Biochemist: The nanobody covers a mostly helical surface of a DUF86 domain-containing protein from Glycomyces, together with an adjoining loop.

The target sequence is: MSETQGTQAIIAKRLQLMGKLLDRLESIAPDDLEHRDPDDIVRLAVERIVTQVVDIAVSINQHLAAEHLGRAAQNYRESFELVVETGAISSDMAANLGPSTGMRNVLIHEYLETDTGMLAAAVPMAITGYRDYIRSVARFVS

The starting nanobody is: EVQLVESGGGLVQAGGSLRLSCVASGITYGLPFMAWYRQPPGNERDWVATIWGDSIKYADSVKGRFTVSRDNAKNTLYLQMNSLEPEDTATYYCWDVDRQIWGQGTLVTVSS

The two are predicted to dock like this:
């Protein structure tokens, strides 16, 4: 009925998608990810899921910043700083999750010879951290 | 602006130990997502280890011998290198994944 209700519905749908992606990531991510070649199908799937989770989170951050602050972040990293100002997530959570935008940039540019250790170290952190993000944002918009 | 400075490199005999430091200046929100790389003379840069929060991964060639740690109060990342071998001879670099910046490197030479 209001723009606030429309925003809440959009955010809830995005949070559900994130949750499904994190469940999939947890189910498919192998223990030996750091040893897989850049063109390995499972590794590519993990990379895709991680980048999608970050992209959705940035989209949510932008919606909340626009709605609550009347502002838009100029880049992915700034979106985590702005969403803290809304109260939707804590500064500690933003400090922990914001660096995933740097990882996302590396993955998108297909630095095939780059750090598979980066991705392997990131998977458990992304799963736990973005599940916390989902809970925090869900509480905030409810 | 953020700068990373590695130190602690030098000449050491095989079997010895060194601790490298990577000190960050100009930072506003810490060093949550960092990596160590090394470049042996005449070779490409090789991954050594990555740390994000409490999640740490090591290359097989250094696993069990090298340990990454971080001192948040000093904005410093460490690489403790034990049981050094001549194959560990390289320039060691820290890399900030979040900010996508490299340090200048510190040379480690392991003699037999």

What meets that surface?

Structural biologist: Numbering each chain sequentially, without an antibody scheme, the binder's Phe33, Trp52 and Val97 cover a hydrophobic patch that includes the target's Pro99, Met103, Met118 and Met125. The binder's Asp98 forms a salt bridge with the target's Arg77. All structures and outcomes here are computed, not measured, so any predicted effect on binding may be mistaken.

Biochemist: The first change is T50I, in CDR2, where threonine rests against the target's Met118 and Ala121. How does it fare?

Structural biologist: It is inferior to the starting design by the score. Isoleucine keeps both contacts, but the binder's Ser55 loses its hydrogen bond to the target's Ala121 backbone, and the binder's Asp60 loses one to the target's His35. The extra bulk may nudge the neighbors out of position.

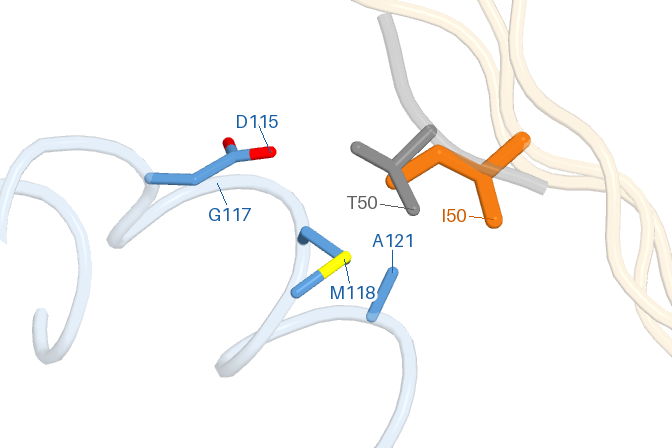
T50I beside the target's Met118 and Ala121, with the old side chain gray, the new one orange and target residues blue. Each close-up shows one of several predicted models, with close polar atoms joined by dashes; the discussion ignores those that don't recur across predictions.

Biochemist: What about T50S with D98L? That shrinks the same threonine and replaces the CDR3 aspartate touching the target's Arg77 and Pro99.

Structural biologist: By the score, this design is far inferior, and it has no reliable predicted pose. Leucine cannot form the salt bridge and serine offers less packing surface, so either could be responsible.

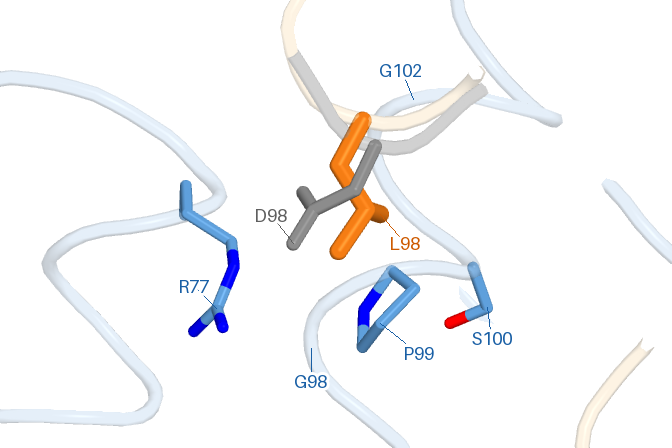
D98L near the target's Arg77 and Pro99, with the variant laid onto the earlier design's pose.

Biochemist: And S55D, at the CDR2 serine that bonds to the backbone of the target's Ala121?

Structural biologist: Far inferior by the score, with no trustworthy placement of the binder. Serine's hydroxyl can donate a hydrogen bond to a backbone carbonyl. Aspartate normally cannot, and it would bring a charge to a nonpolar spot.

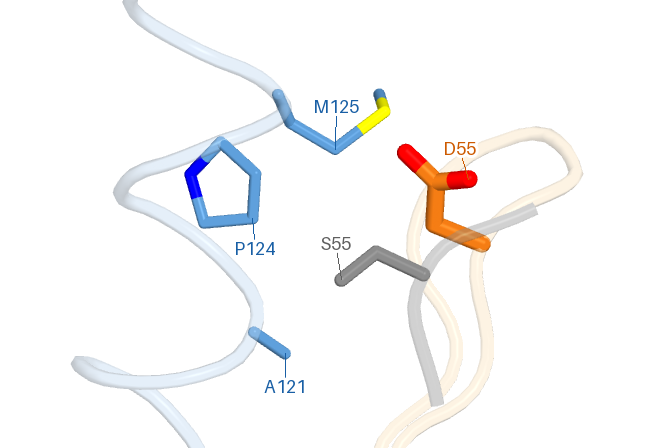
S55D beside the target's Ala121, Pro124 and Met125.

Biochemist: Take Y29D with F33W, both in CDR1. The tyrosine lies against the target's Arg77, and the phenylalanine against its Pro99, Met103 and Met118.

Structural biologist: The pair is far inferior by the score, so the starting design remains the current lead. No dependable pose emerges. Aspartate gives up an aromatic contact while tryptophan demands more room, and their effects cannot be separated here.

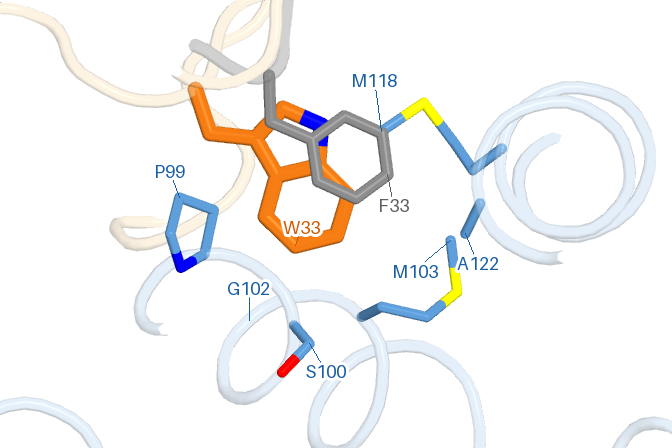
F33W among the target's Pro99, Met103 and Met118.

Biochemist: What happens with P32I? That CDR1 proline touches the target's Pro99.

Structural biologist: This one is superior by the score and becomes the current lead. Isoleucine touches the same residue, so the contacts alone do not explain the gain. A branched hydrophobic side chain may fit the proline ring more closely, or removing the binder's proline may relax the loop.

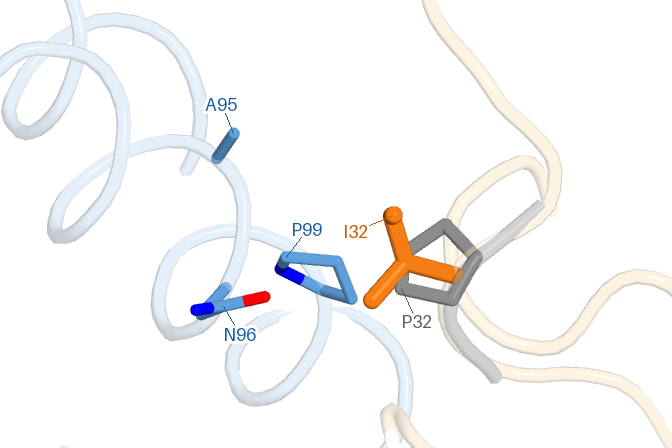
P32I near the target's Ala95, Asn96 and Pro99.

Biochemist: Next is Y29R. In the current lead, the tyrosine both leans on the target's Arg77 and hydrogen bonds to it.

Structural biologist: The design is superior by the score, and Arg29 is carried forward with Ile32. It still lies against the target's Arg77, despite their like charges, and reaches the target's Glu81 to make a salt bridge. That pairing probably outweighs the repulsion.

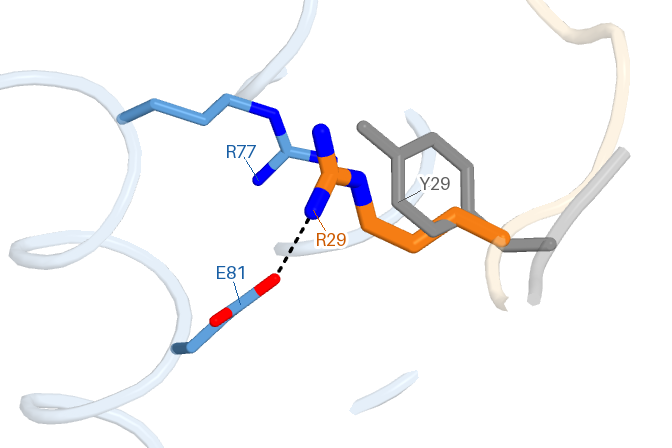
Y29R with the target's Arg77 and Glu81.

Biochemist: How about F33W with V97P? The phenylalanine now touches the target's Pro99 and Met103, and the CDR3 valine its Met103 and Met118.

Structural biologist: Together they are superior by the score, and both enter the current lead. The binder shifts its pose. Its Trp33 contacts the target's Gly102, Met103, Asp115 and Met118, and hydrogen bonds to Asp115, which phenylalanine cannot do. Its Pro97 also rests on that aspartate, its Thr50 bonds to it, and its framework Tyr37 bonds to the target's Thr116 backbone. This polar network plausibly explains the gain, though neither change can take sole credit. Tryptophan's earlier result evidently depends on the accompanying residues.

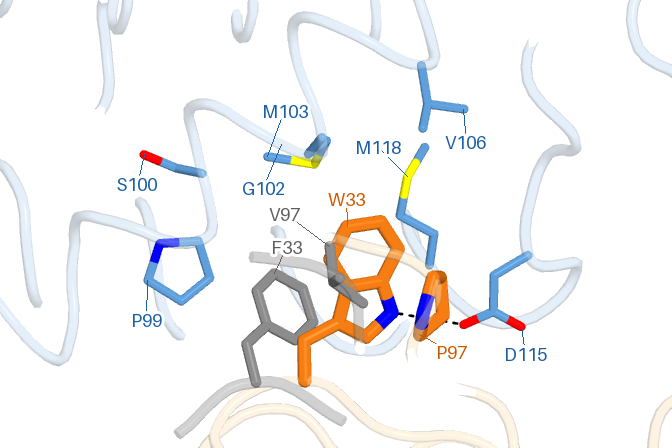
F33W and V97P with the target's Gly102, Met103, Asp115 and Met118.

Biochemist: Suppose W33F removes that tryptophan, while K57F replaces the CDR2 lysine lying on the target's Ala120 and Ala121.

Structural biologist: The result is far inferior to the current lead by the score. The pose moves, with the binder's Phe33 back on the target's Pro99, Met103 and Met118, and its Phe57 on Ala121, Pro124 and Met125. Position 33 and the binder's Tyr37 both lose their hydrogen bonds to the target's Asp115. That loss may be the cost, but Phe57 could contribute too.

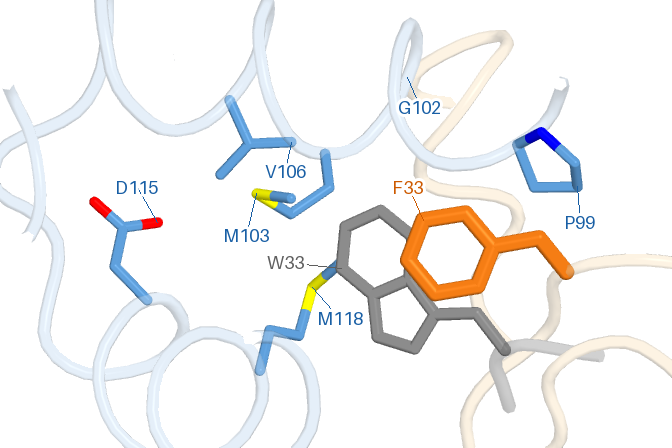
W33F near the target's Pro99, Met103, Asp115 and Met118.

Biochemist: What of R29Y with D54Y? The arginine pairs with the target's Glu81, and the CDR2 aspartate only grazes its Met125.

Structural biologist: By the score, far inferior. The binder's Tyr29 trades the salt bridge for a hydrogen bond to the target's Arg77, its Tyr54 finds no stable contact, and its Trp33 lets go of the target's Asp115. Tyrosine's earlier showing at 29 suggests part of the reason, but position 54 may matter as well.

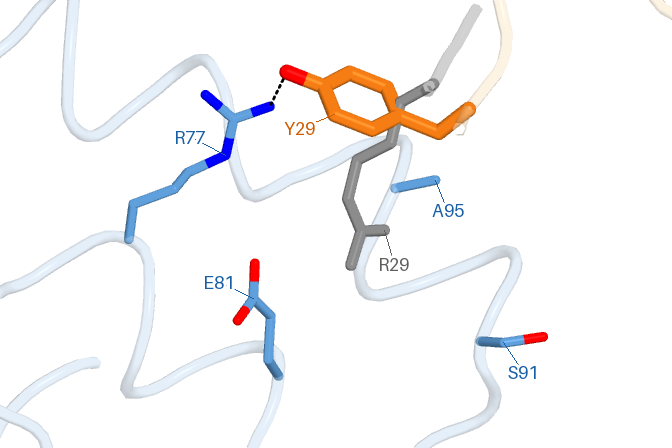
R29Y with the target's Arg77 and Glu81.

Biochemist: Consider S55L with D98E. The serine bonds to the target's Ala121 backbone and touches Met125, while the aspartate pairs with its Arg77 and touches Pro99.

Structural biologist: That design is inferior by the score. The binder's Glu98 preserves both contacts, and its Leu55 settles on the target's Pro124 and Met125 without the backbone bond. The pose shifts and the binder's Trp33 leaves the target's Asp115. Hydrophobic packing seems not to replace the serine's bond, although the longer glutamate could also move the binder.

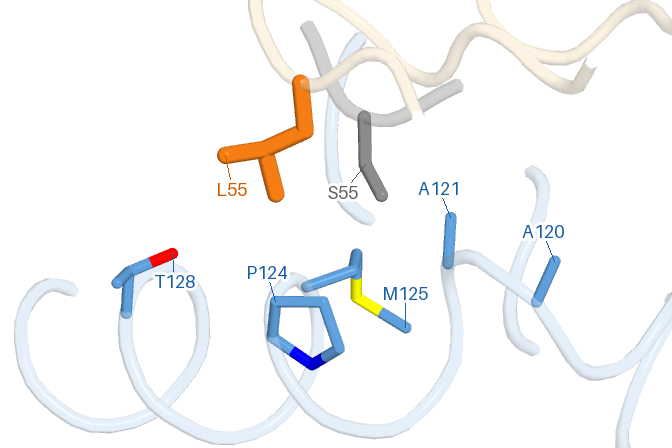
S55L beside the target's Ala121, Pro124 and Met125.

Biochemist: And D54I alone, at the aspartate that brushes the target's Met125?

Structural biologist: It comes out far inferior by the score. Isoleucine makes no lasting target contact, yet the binder's Trp33 and Tyr37 lose their bonds to the target's Asp115 and Thr116, respectively. Local contacts do not account for this. Aspartate often favors tight turns, so it may help shape CDR2.

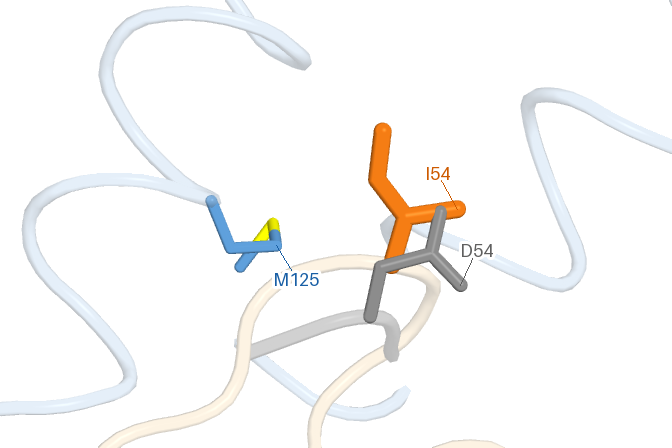
D54I near the target's Met125.

Biochemist: Then S55G with D98N, changing the residues that hold the target's Ala121 backbone and Arg77?

Structural biologist: Far inferior by the score, and no convincing pose is predicted. Glycine has no hydroxyl, and asparagine keeps aspartate's shape without its charge. Two anchors are probably weakened at once, in unknown proportions.

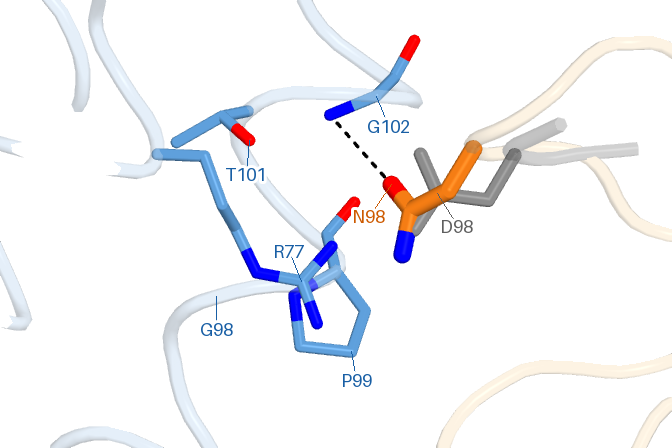
D98N near the target's Arg77 and Pro99.

Biochemist: What does W95R do? This CDR3 tryptophan lies across the target's loop at Glu113, Thr114 and Asp115.

Structural biologist: The change leaves the design far inferior by the score. Arginine forms a salt bridge with the target's Asp115, but the broad ring contact disappears and the binder's Trp33 loses its bond to that aspartate. This acidic loop appears better served by aromatic packing here than by an opposite charge.

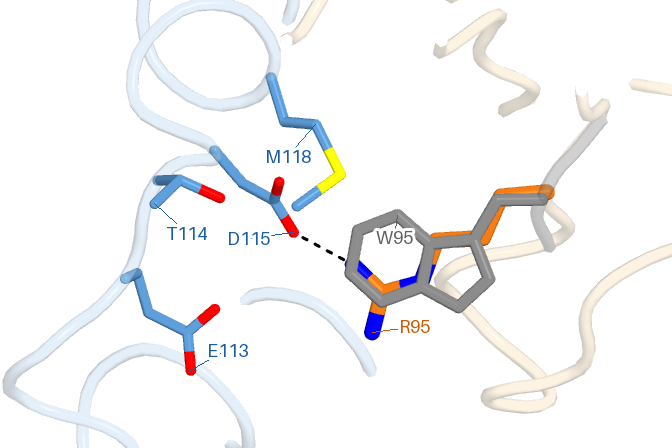
W95R with the target's Glu113, Thr114 and Asp115.

Biochemist: How does S55R compare, replacing the serine against the target's Ala121 and Met125?

Structural biologist: By the score it is far inferior. Arginine retains only the Met125 contact, the pose shifts, and the binder's Trp33 again parts from the target's Asp115. Aspartate, leucine, glycine and arginine all appear in inferior designs, suggesting that this site suits a small hydroxyl close to the target's backbone.

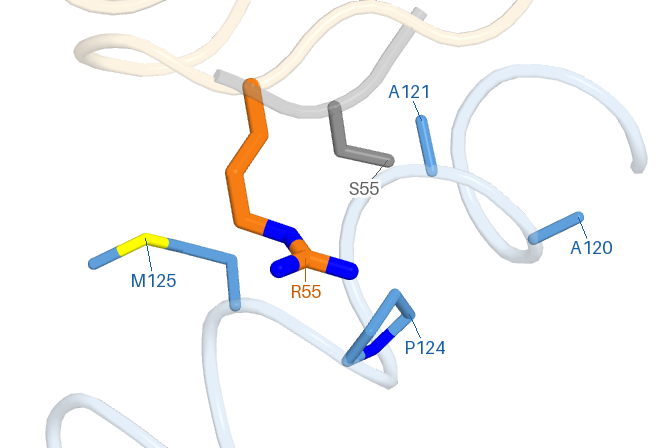
S55R near the target's Ala121, Pro124 and Met125.

Biochemist: What about D54F, putting a ring where aspartate skims the target's Met125?

Structural biologist: This is also far inferior by the score. Phenylalanine finds no consistent partner, and the bonds from the binder's Trp33 and Tyr37 to the target's Asp115 and Thr116 vanish. As with isoleucine and tyrosine, an indirect effect on the binder's loop is plausible, though the contacts do not establish it.

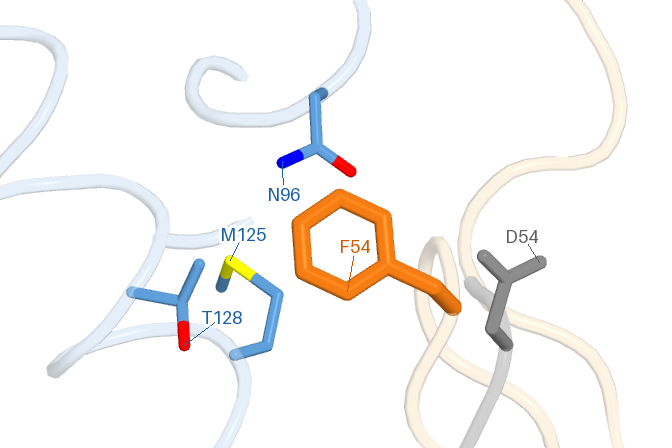
D54F near the target's Asn96, Met125 and Thr128.

Biochemist: Now R29H with R99Y. The binder's Arg29 pairs with the target's Glu81, while its Arg99, in CDR3, sits near the like charge of the target's Arg77.

Structural biologist: The combination is far inferior by the score. The binder's His29 scarcely reaches the target's Arg77 and Ala95, its Tyr99 makes no stable contact, and its Trp33 loses the target's Asp115. Any relief from repulsion seems too small to offset the lost interactions, though neither change is isolated.

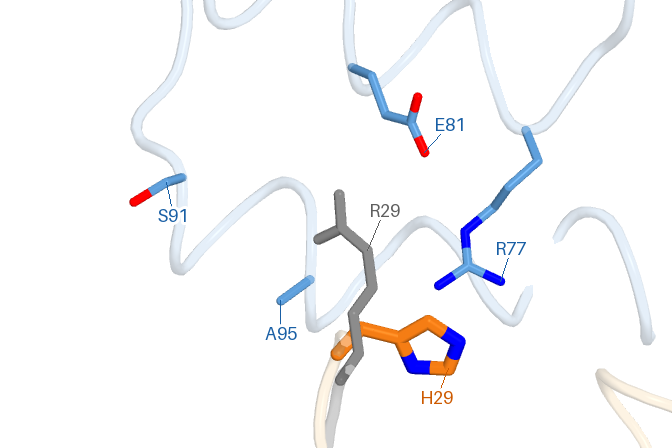
R29H with the target's Arg77, Glu81 and Ala95.

Biochemist: Which design is best overall?

Structural biologist: The one carrying Y29R, P32I, F33W and V97P. It is far superior to the start by the score, and its interface is predicted with confidence.

Its sequence is: EVQLVESGGGLVQAGGSLRLSCVASGITRGLIWMAWYRQPPGNERDWVATIWGDSIKYADSVKGRFTVSRDNAKNTLYLQMNSLEPEDTATYYCWDPDRQIWGQGTLVTVSS

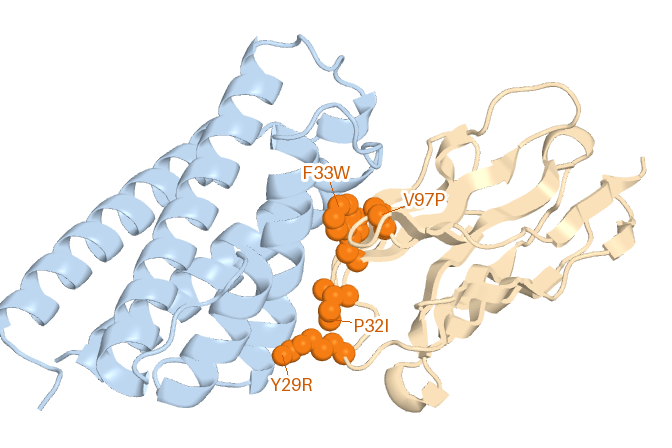
The whole final complex, with the target pale blue, the binder pale orange and side chains that differ from the start as orange spheres.

Biochemist: So what does this target want from a binder?

Structural biologist: The predictions favor a hydrophobic center held by well-placed polar contacts. The binder's Ile32 covers the target's Pro99, and its Trp33 and Trp52 cover the methionine-rich patch. The target's Asp115 takes hydrogen bonds from the binder's Trp33, Tyr37 and Thr50, with Trp95 and Pro97 packed alongside. At the edges, they favor a long positive side chain at binder position 29 for the target's Glu81, an acid at 98 for its Arg77, and serine at 55 for its Ala121 backbone.

They disfavor extra bulk at binder position 50, large hydrophobic residues in place of Asp54, charge at 55 and arginine at 95. Above all, they argue against disturbing the hydrogen bonds around the target's Asp115, which are repeatedly lost in inferior designs even when the change lies elsewhere.